# Fitting a nanobody to a DUF4440 protein

A tyrosine stands on a helix of our target, a DUF4440 domain-containing protein from a Candidatus Melainabacteria bacterium, with a valine one turn away and charged residues beyond. Every structure and binding effect here is predicted, and none is measured.

Target: MDTTTVQYEIQVLEDKLVEAELRPDPNFFQTYLDDNAIMVNEGNAAMMKDKVVAAHQPGAGPKFTRVEMFDMQIIDHGTAAVVVCNGEYEMPGKTHKLKFTRTWVKKPEGWRIVSGTVA

Starting nanobody: QVQLQESGGGLVQAGGSLRLSCAASGRTSDIFIIGWFRQAPGKEREFVATVLLKRGRTVYADFVKGRFTLSRDNAKNMVYLQMNSLKPEDTAVYYCGADGLNYTPKRIDDLEYWGQGTQVTVSS

This is the structural model for those sequences.
């Protein structure tokens, strides 16, 4: 039965996302962001897919030595799943602590991120 | 390439235990995810338990309910599934599956490498 597989599928994708944040790797975001996805970082203008992909090109942003997501909750809504987690992003001499939400929607081609927030 | 070989299946009475083993060989450093799936006759293959190797995160299907434990021996490239409190509905061919880190759109259970499977039969 496939109803228990949402947790598995989303957890795998979330671990791939962590890897893509760390390397960085724009190809994850090119693939898994919906074309109409919107990302909101508190206090900043919302970012659409093209800006998110650009921000993950090598050299485009800070270089992290460790990225970790923890306390993750994956809430299954059938054709959608909501993820809430804490994150730590480490650079030399600094650690940033963040809180994330991400909404995944299952499309015919598979799961896609349609929305996310960072606080 | 990666080669996967399962062992440890067999016939057991309900309430019993089995330990499955998966030996990985070849370019095992490329594996991002490895674990266990099962397929009963006339049914689709379903997820049982996997480990996401970069973070060491183990994920279990809900039906496992603490009855199965995935473990591994990295030095020997072995992945194990300890199956306790077995029920007749656990009867299936159990497959070891693995995939590398990739972003090609495909189903999550569409893994690149599979073993040949090992039969587990649980009698009442």

Numbering is sequential along each chain, not by an antibody scheme. The residues we change are the binder's, and their partners are the target's. Each mutant is made from, and compared with, the best design so far, called the template.

## 1. F32Q/P105H

Problem: F32 in CDR1 lies against target D15 and K16, and P105 in CDR3 against T31. Estimate whether F32Q/P105H improves, impairs or maintains binding.

Solution: It likely impairs binding, and the mutant cannot be placed reliably. Losing either the aromatic surface or proline's rigidity could be responsible.

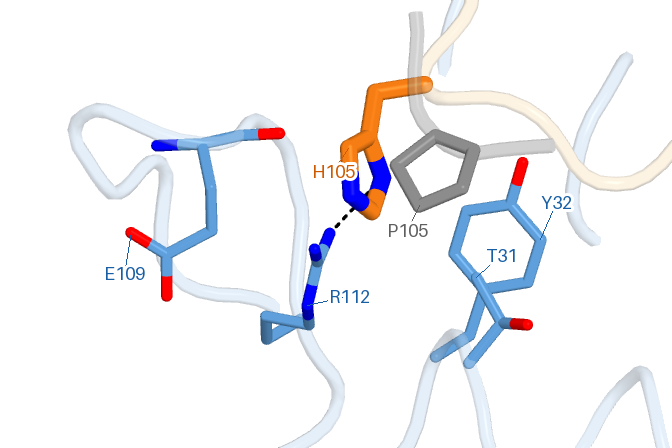
P105H near target T31 and Y32, with the old side chain gray, the new one orange and target residues blue. In every panel, a dashed line is a polar contact in that particular model; a bond that most other predictions lack is treated as absent in the text.

## 2. L101I/Y103F

Problem: In CDR3, L101 touches K16 and E19, while Y103 touches D25, N27, F28 and Y32. What verdict would you give L101I/Y103F?

Solution: Neutral; predicted binding is flat, so the template stays. I101 still meets E19, and both new residues make backbone hydrogen bonds to K16, but the tyrosine's contacts vanish. Binder Y60 and T104 gain partners while D62 loses one, so gains and losses may cancel.

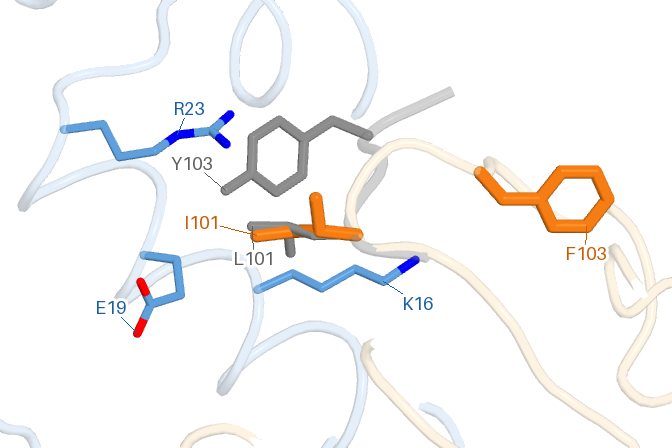
L101I/Y103F beside target K16, E19 and R23, with the old binder overlaid on the new pose.

## 3. N102L

Problem: N102 in CDR3 makes a backbone hydrogen bond to K16. Does N102L give better affinity than the template?

Solution: No, predicted affinity is poorer, and the pose is uncertain. Leucine has the same backbone, so asparagine's side chain may help shape the loop or suit these polar surroundings.

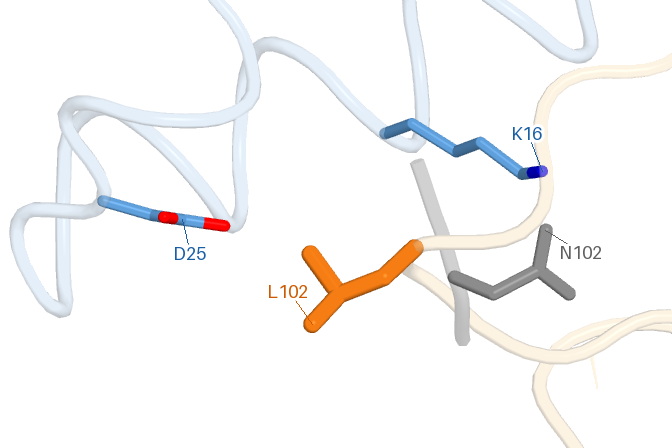
N102L near target K16 and D25.

## 4. R55Y/L101K

Problem: R55 in CDR2 hydrogen-bonds to the backbone of M69, and L101 rests on K16 and E19. Should R55Y/L101K improve, impair or maintain binding?

Solution: It likely impairs binding, with no dependable pose. Tyrosine may miss arginine's hydrogen bond, or the new lysine may repel target K16.

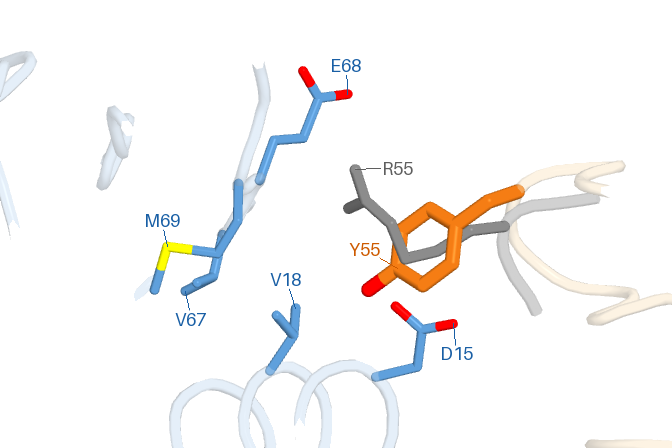
R55Y near target D15, V67 and M69.

## 5. I108M

Problem: I108 in CDR3 contacts Y8 and E9. What is your verdict on I108M?

Solution: Neutral; computed binding holds level, and the template stays. Methionine keeps both partners, reaches T5 and adds a backbone hydrogen bond to E9. Its flexibility may offset the extra contact.

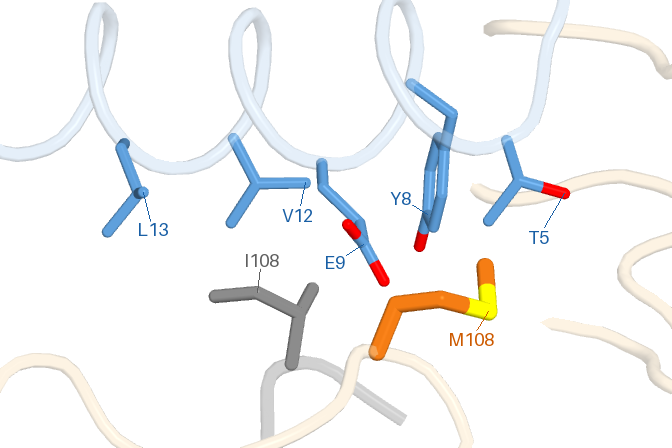
I108M beside target T5, Y8 and E9.

## 6. F32L/R57K/P105S

Problem: F32 covers D15 and K16, and P105 meets T31. R57 in CDR2 touches Q11 and forms a salt bridge with D15. Does F32L/R57K/P105S raise affinity?

Solution: No, modelled affinity falls and the placement is doubtful. Lysine keeps the charge but lacks arginine's broad, flat tip, though either accompanying change could explain the loss.

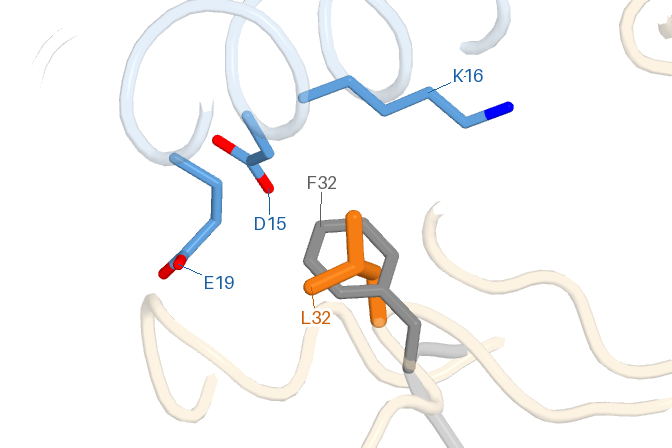
F32L beside target D15, K16 and E19.

## 7. T50R/L101E

Problem: T50 in CDR2 sits against Y8, and L101 against K16 and E19. Estimate the effect of T50R/L101E.

Solution: It likely impairs binding severely, leaving no credible pose. Arginine may crowd Y8, and glutamate may repel E19.

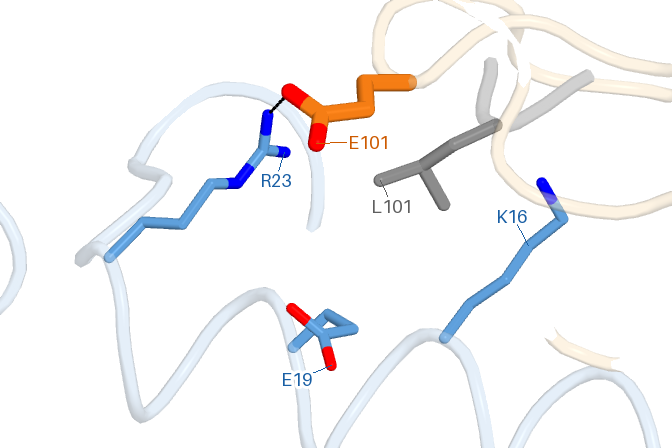
L101E near target K16, E19 and R23.

## 8. L52I/N102Y/Y103M

Problem: L52 in CDR2 spans Q11, V12 and D15. N102 bonds to K16 through its backbone, and Y103 lies along D25, N27, F28 and Y32. How would you judge L52I/N102Y/Y103M?

Solution: Unfavourable; predicted binding goes down, and the pose is unresolved. A bulky replacement for N102 again accompanies a loss, but its share is unknown.

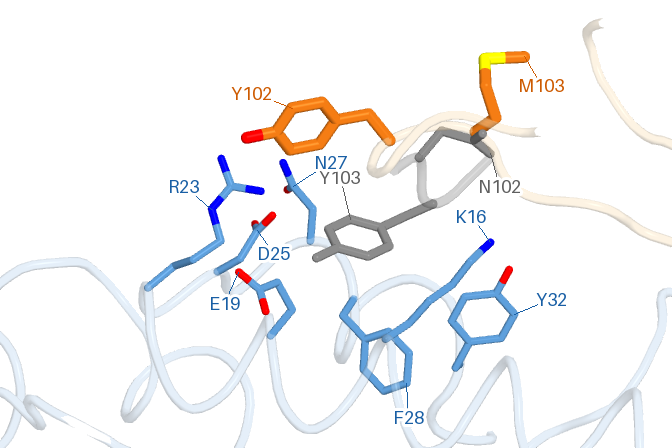
N102Y/Y103M overlaid on the template's pose, near target K16, D25, F28 and Y32.

## 9. L52I/I108F

Problem: L52 touches Q11, V12 and D15, while I108 touches Y8 and E9. Does L52I/I108F give better affinity?

Solution: Yes, predicted affinity is better, and this becomes the template. I52 keeps the same partners. F108 adds T5 and a backbone hydrogen bond to E9, while binder V59 and Y60 engage T3 and R55 meets D15. Methionine had the same partners at 108 without a gain, so a rigid ring may fit better, although L52I could contribute.

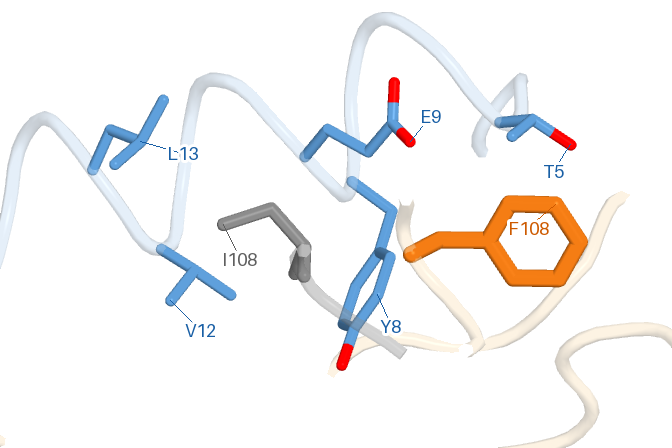
I108F beside target T5, Y8, E9, V12 and L13.

## 10. F32Y/V59D/F108L

Problem: F32 now contacts D15, K16 and E19; V59 in CDR2 contacts T3 and Y8; F108 contacts T5, Y8 and E9. Will F32Y/V59D/F108L improve, impair or maintain binding?

Solution: It likely impairs binding greatly, and no trustworthy pose emerges. Burying aspartate beside Y8 could be costly, as could removing the ring at 108 or adding a hydroxyl at 32.

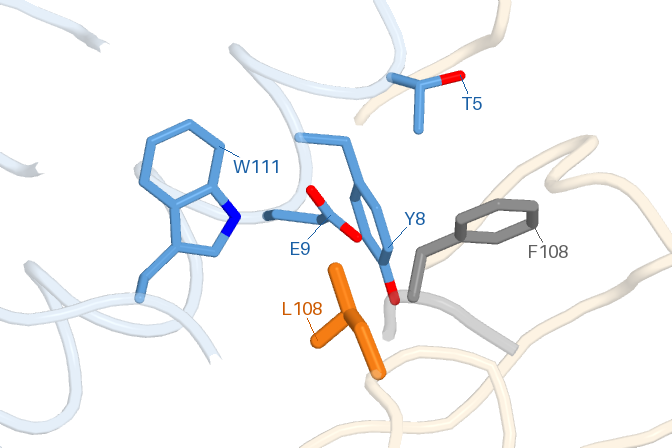
F108L overlaid on the template's pose, near target T5, Y8 and E9.

## 11. K106L

Problem: Binder K106 in CDR3 only grazes the target's own K106, P108, E109 and G110. What verdict would you give K106L?

Solution: Unfavourable; modelled binding goes down. Leucine reaches V12, but binder F108 loses its hydrogen bond to E9. The new hydrophobic contact may come at the price of a displaced loop.

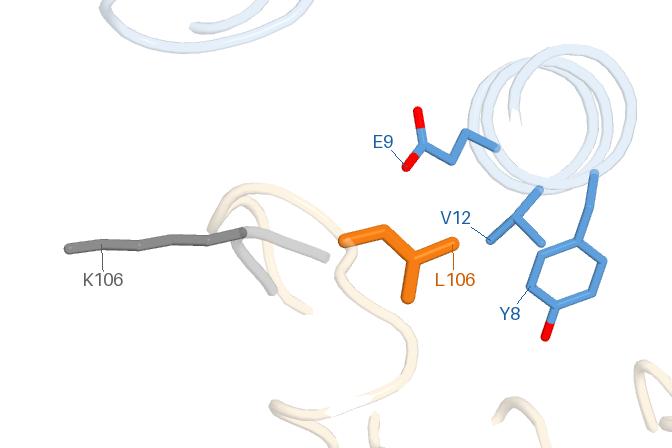
K106L near target Y8, E9 and V12, with the old binder overlaid on the new pose.

## 12. I52V/L101W/K106H

Problem: I52 covers Q11, V12 and D15, L101 meets K16 and E19, and binder K106 brushes the target's loop around E109. Does I52V/L101W/K106H strengthen binding?

Solution: No, expected affinity is far poorer, with no convincing placement. Valine may leave a gap, tryptophan may be too large, or the lysine may be missed.

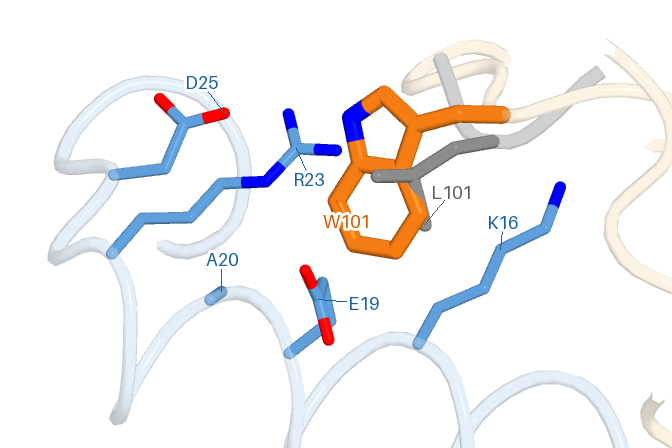
L101W near target K16, E19 and R23.

## 13. R55F/R57Q

Problem: R55 now touches D15 and forms a salt bridge with E19. R57 touches Q11 and pairs with D15. Estimate what R55F/R57Q does to binding.

Solution: It likely impairs binding sharply, and the pose is unreliable. Neither replacement is charged, so the acidic patch probably loses both arginine salt bridges without compensation.

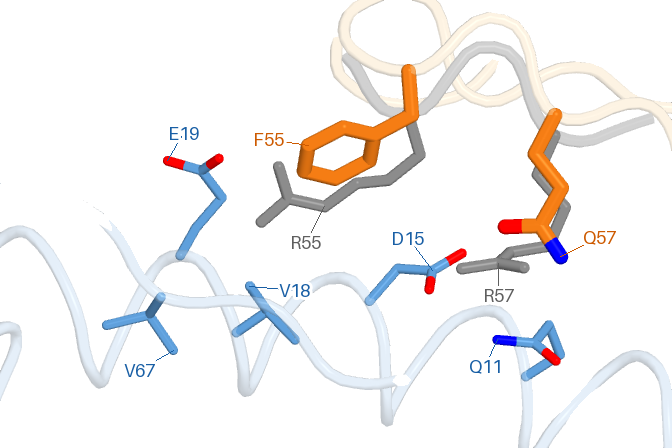
R55F/R57Q near target Q11, D15 and E19.

## 14. I33F/Y103S/R107D

Problem: I33 in CDR1 contacts V12, Y103 now makes a backbone hydrogen bond to K16, and R107 in CDR3 skims E9. What is your verdict on I33F/Y103S/R107D?

Solution: Favourable; predicted binding goes up, giving a new template. F33 spans Y8 and V12, binder F37 joins it at Y8, and S103 keeps the backbone bond. Binder R55 trades D15 for the backbone of V67, V59 gains Q11, and the T3 contacts go. D107 sits near the like-charged E9, so fuller enclosure of Y8 seems the likelier benefit, though no change is tested alone.

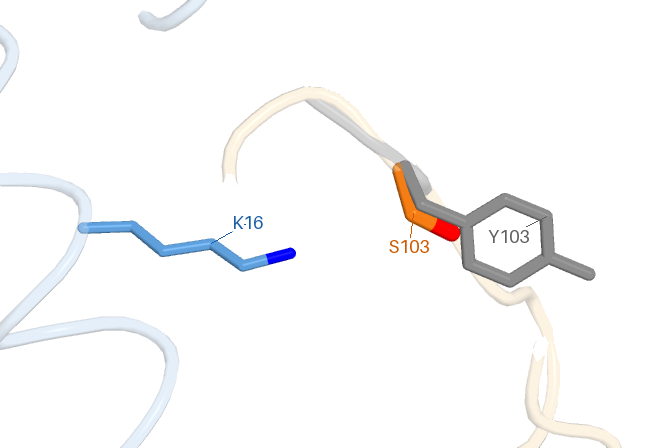
Y103S beside target K16.

## 15. T50I

Problem: T50 rests against Y8. Does T50I give better affinity than the template?

Solution: Yes, computed affinity is better, and the change is carried forward. I50 still touches Y8, and binder F108 gains a backbone hydrogen bond to that tyrosine. Isoleucine keeps threonine's branching while replacing its hydroxyl with hydrocarbon, which probably suits the ring.

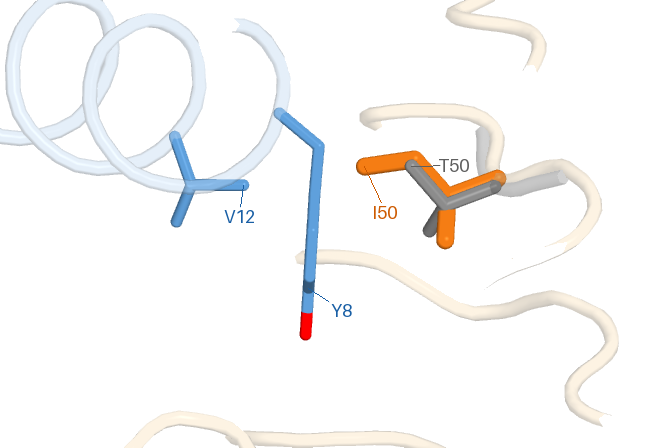
T50I beside target Y8 and V12.

## 16. F32L/F33M/S103T

Problem: F32 lies across D15, K16 and E19, F33 across Y8 and V12, and S103 bonds to K16 through its backbone. Estimate whether F32L/F33M/S103T improves, impairs or maintains binding.

Solution: It likely impairs binding heavily, and the mutant has no secure pose. Removing both CDR1 rings may loosen the fit along the helix, though threonine could also disturb CDR3.

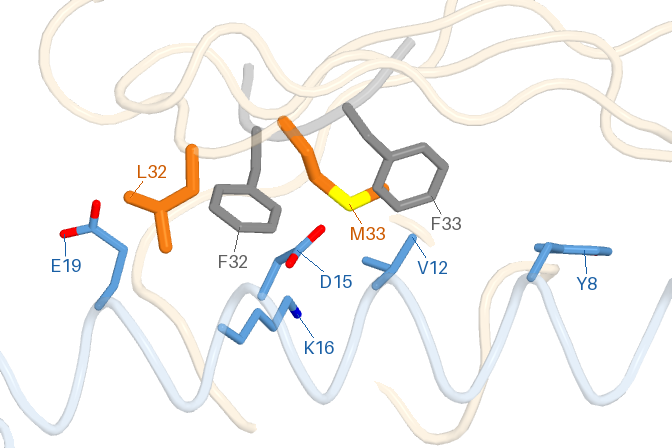
F32L/F33M near target Y8, V12, D15, K16 and E19.

## What this target wants

The best design is mutant 15, carrying I33F/T50I/L52I/Y103S/R107D/I108F. It is predicted to bind far better than the start, with a confidently modelled interface.

Final nanobody: QVQLQESGGGLVQAGGSLRLSCAASGRTSDIFFIGWFRQAPGKEREFVAIVILKRGRTVYADFVKGRFTLSRDNAKNMVYLQMNSLKPEDTAVYYCGADGLNSTPKDFDDLEYWGQGTQVTVSS

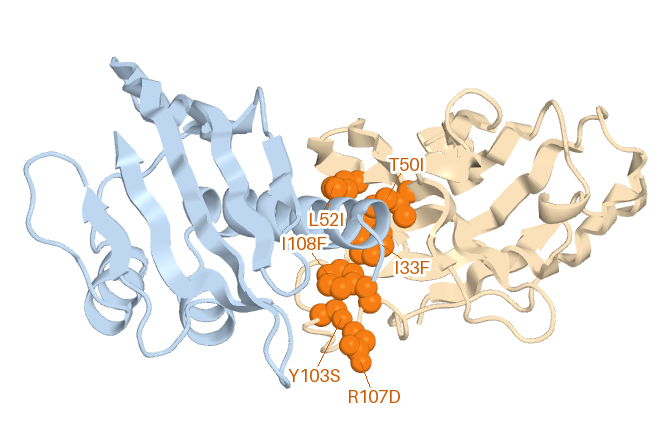
The final complex, with the target pale blue, the binder pale orange and side chains that differ from the start as orange spheres.

The predictions favour a hydrophobic cradle for target Y8, built from binder F33, F37, F47, I50, V59 and F108, with I52 covering nearby V12. Only T50I is an improvement isolated to a single change.

Farther along the helix they favour positive side chains: binder K54 and R55 pair with target E19, and R57 with D15. Binder F32 and L101 supply nonpolar cover for target K16 and E19, while the backbones of G100 and S103 hydrogen-bond to K16, so 103 appears not to need a ring. At the edge, binder K106 meets target E109, and binder D107 pairs with target K106.

The predictions discourage leucine at binder 102 or 106. Less certainly, since these changes came in combinations, they argue against charges at 50, 59 or 101, against replacing F32 or P105, and against giving up the CDR2 arginines or the rings around Y8.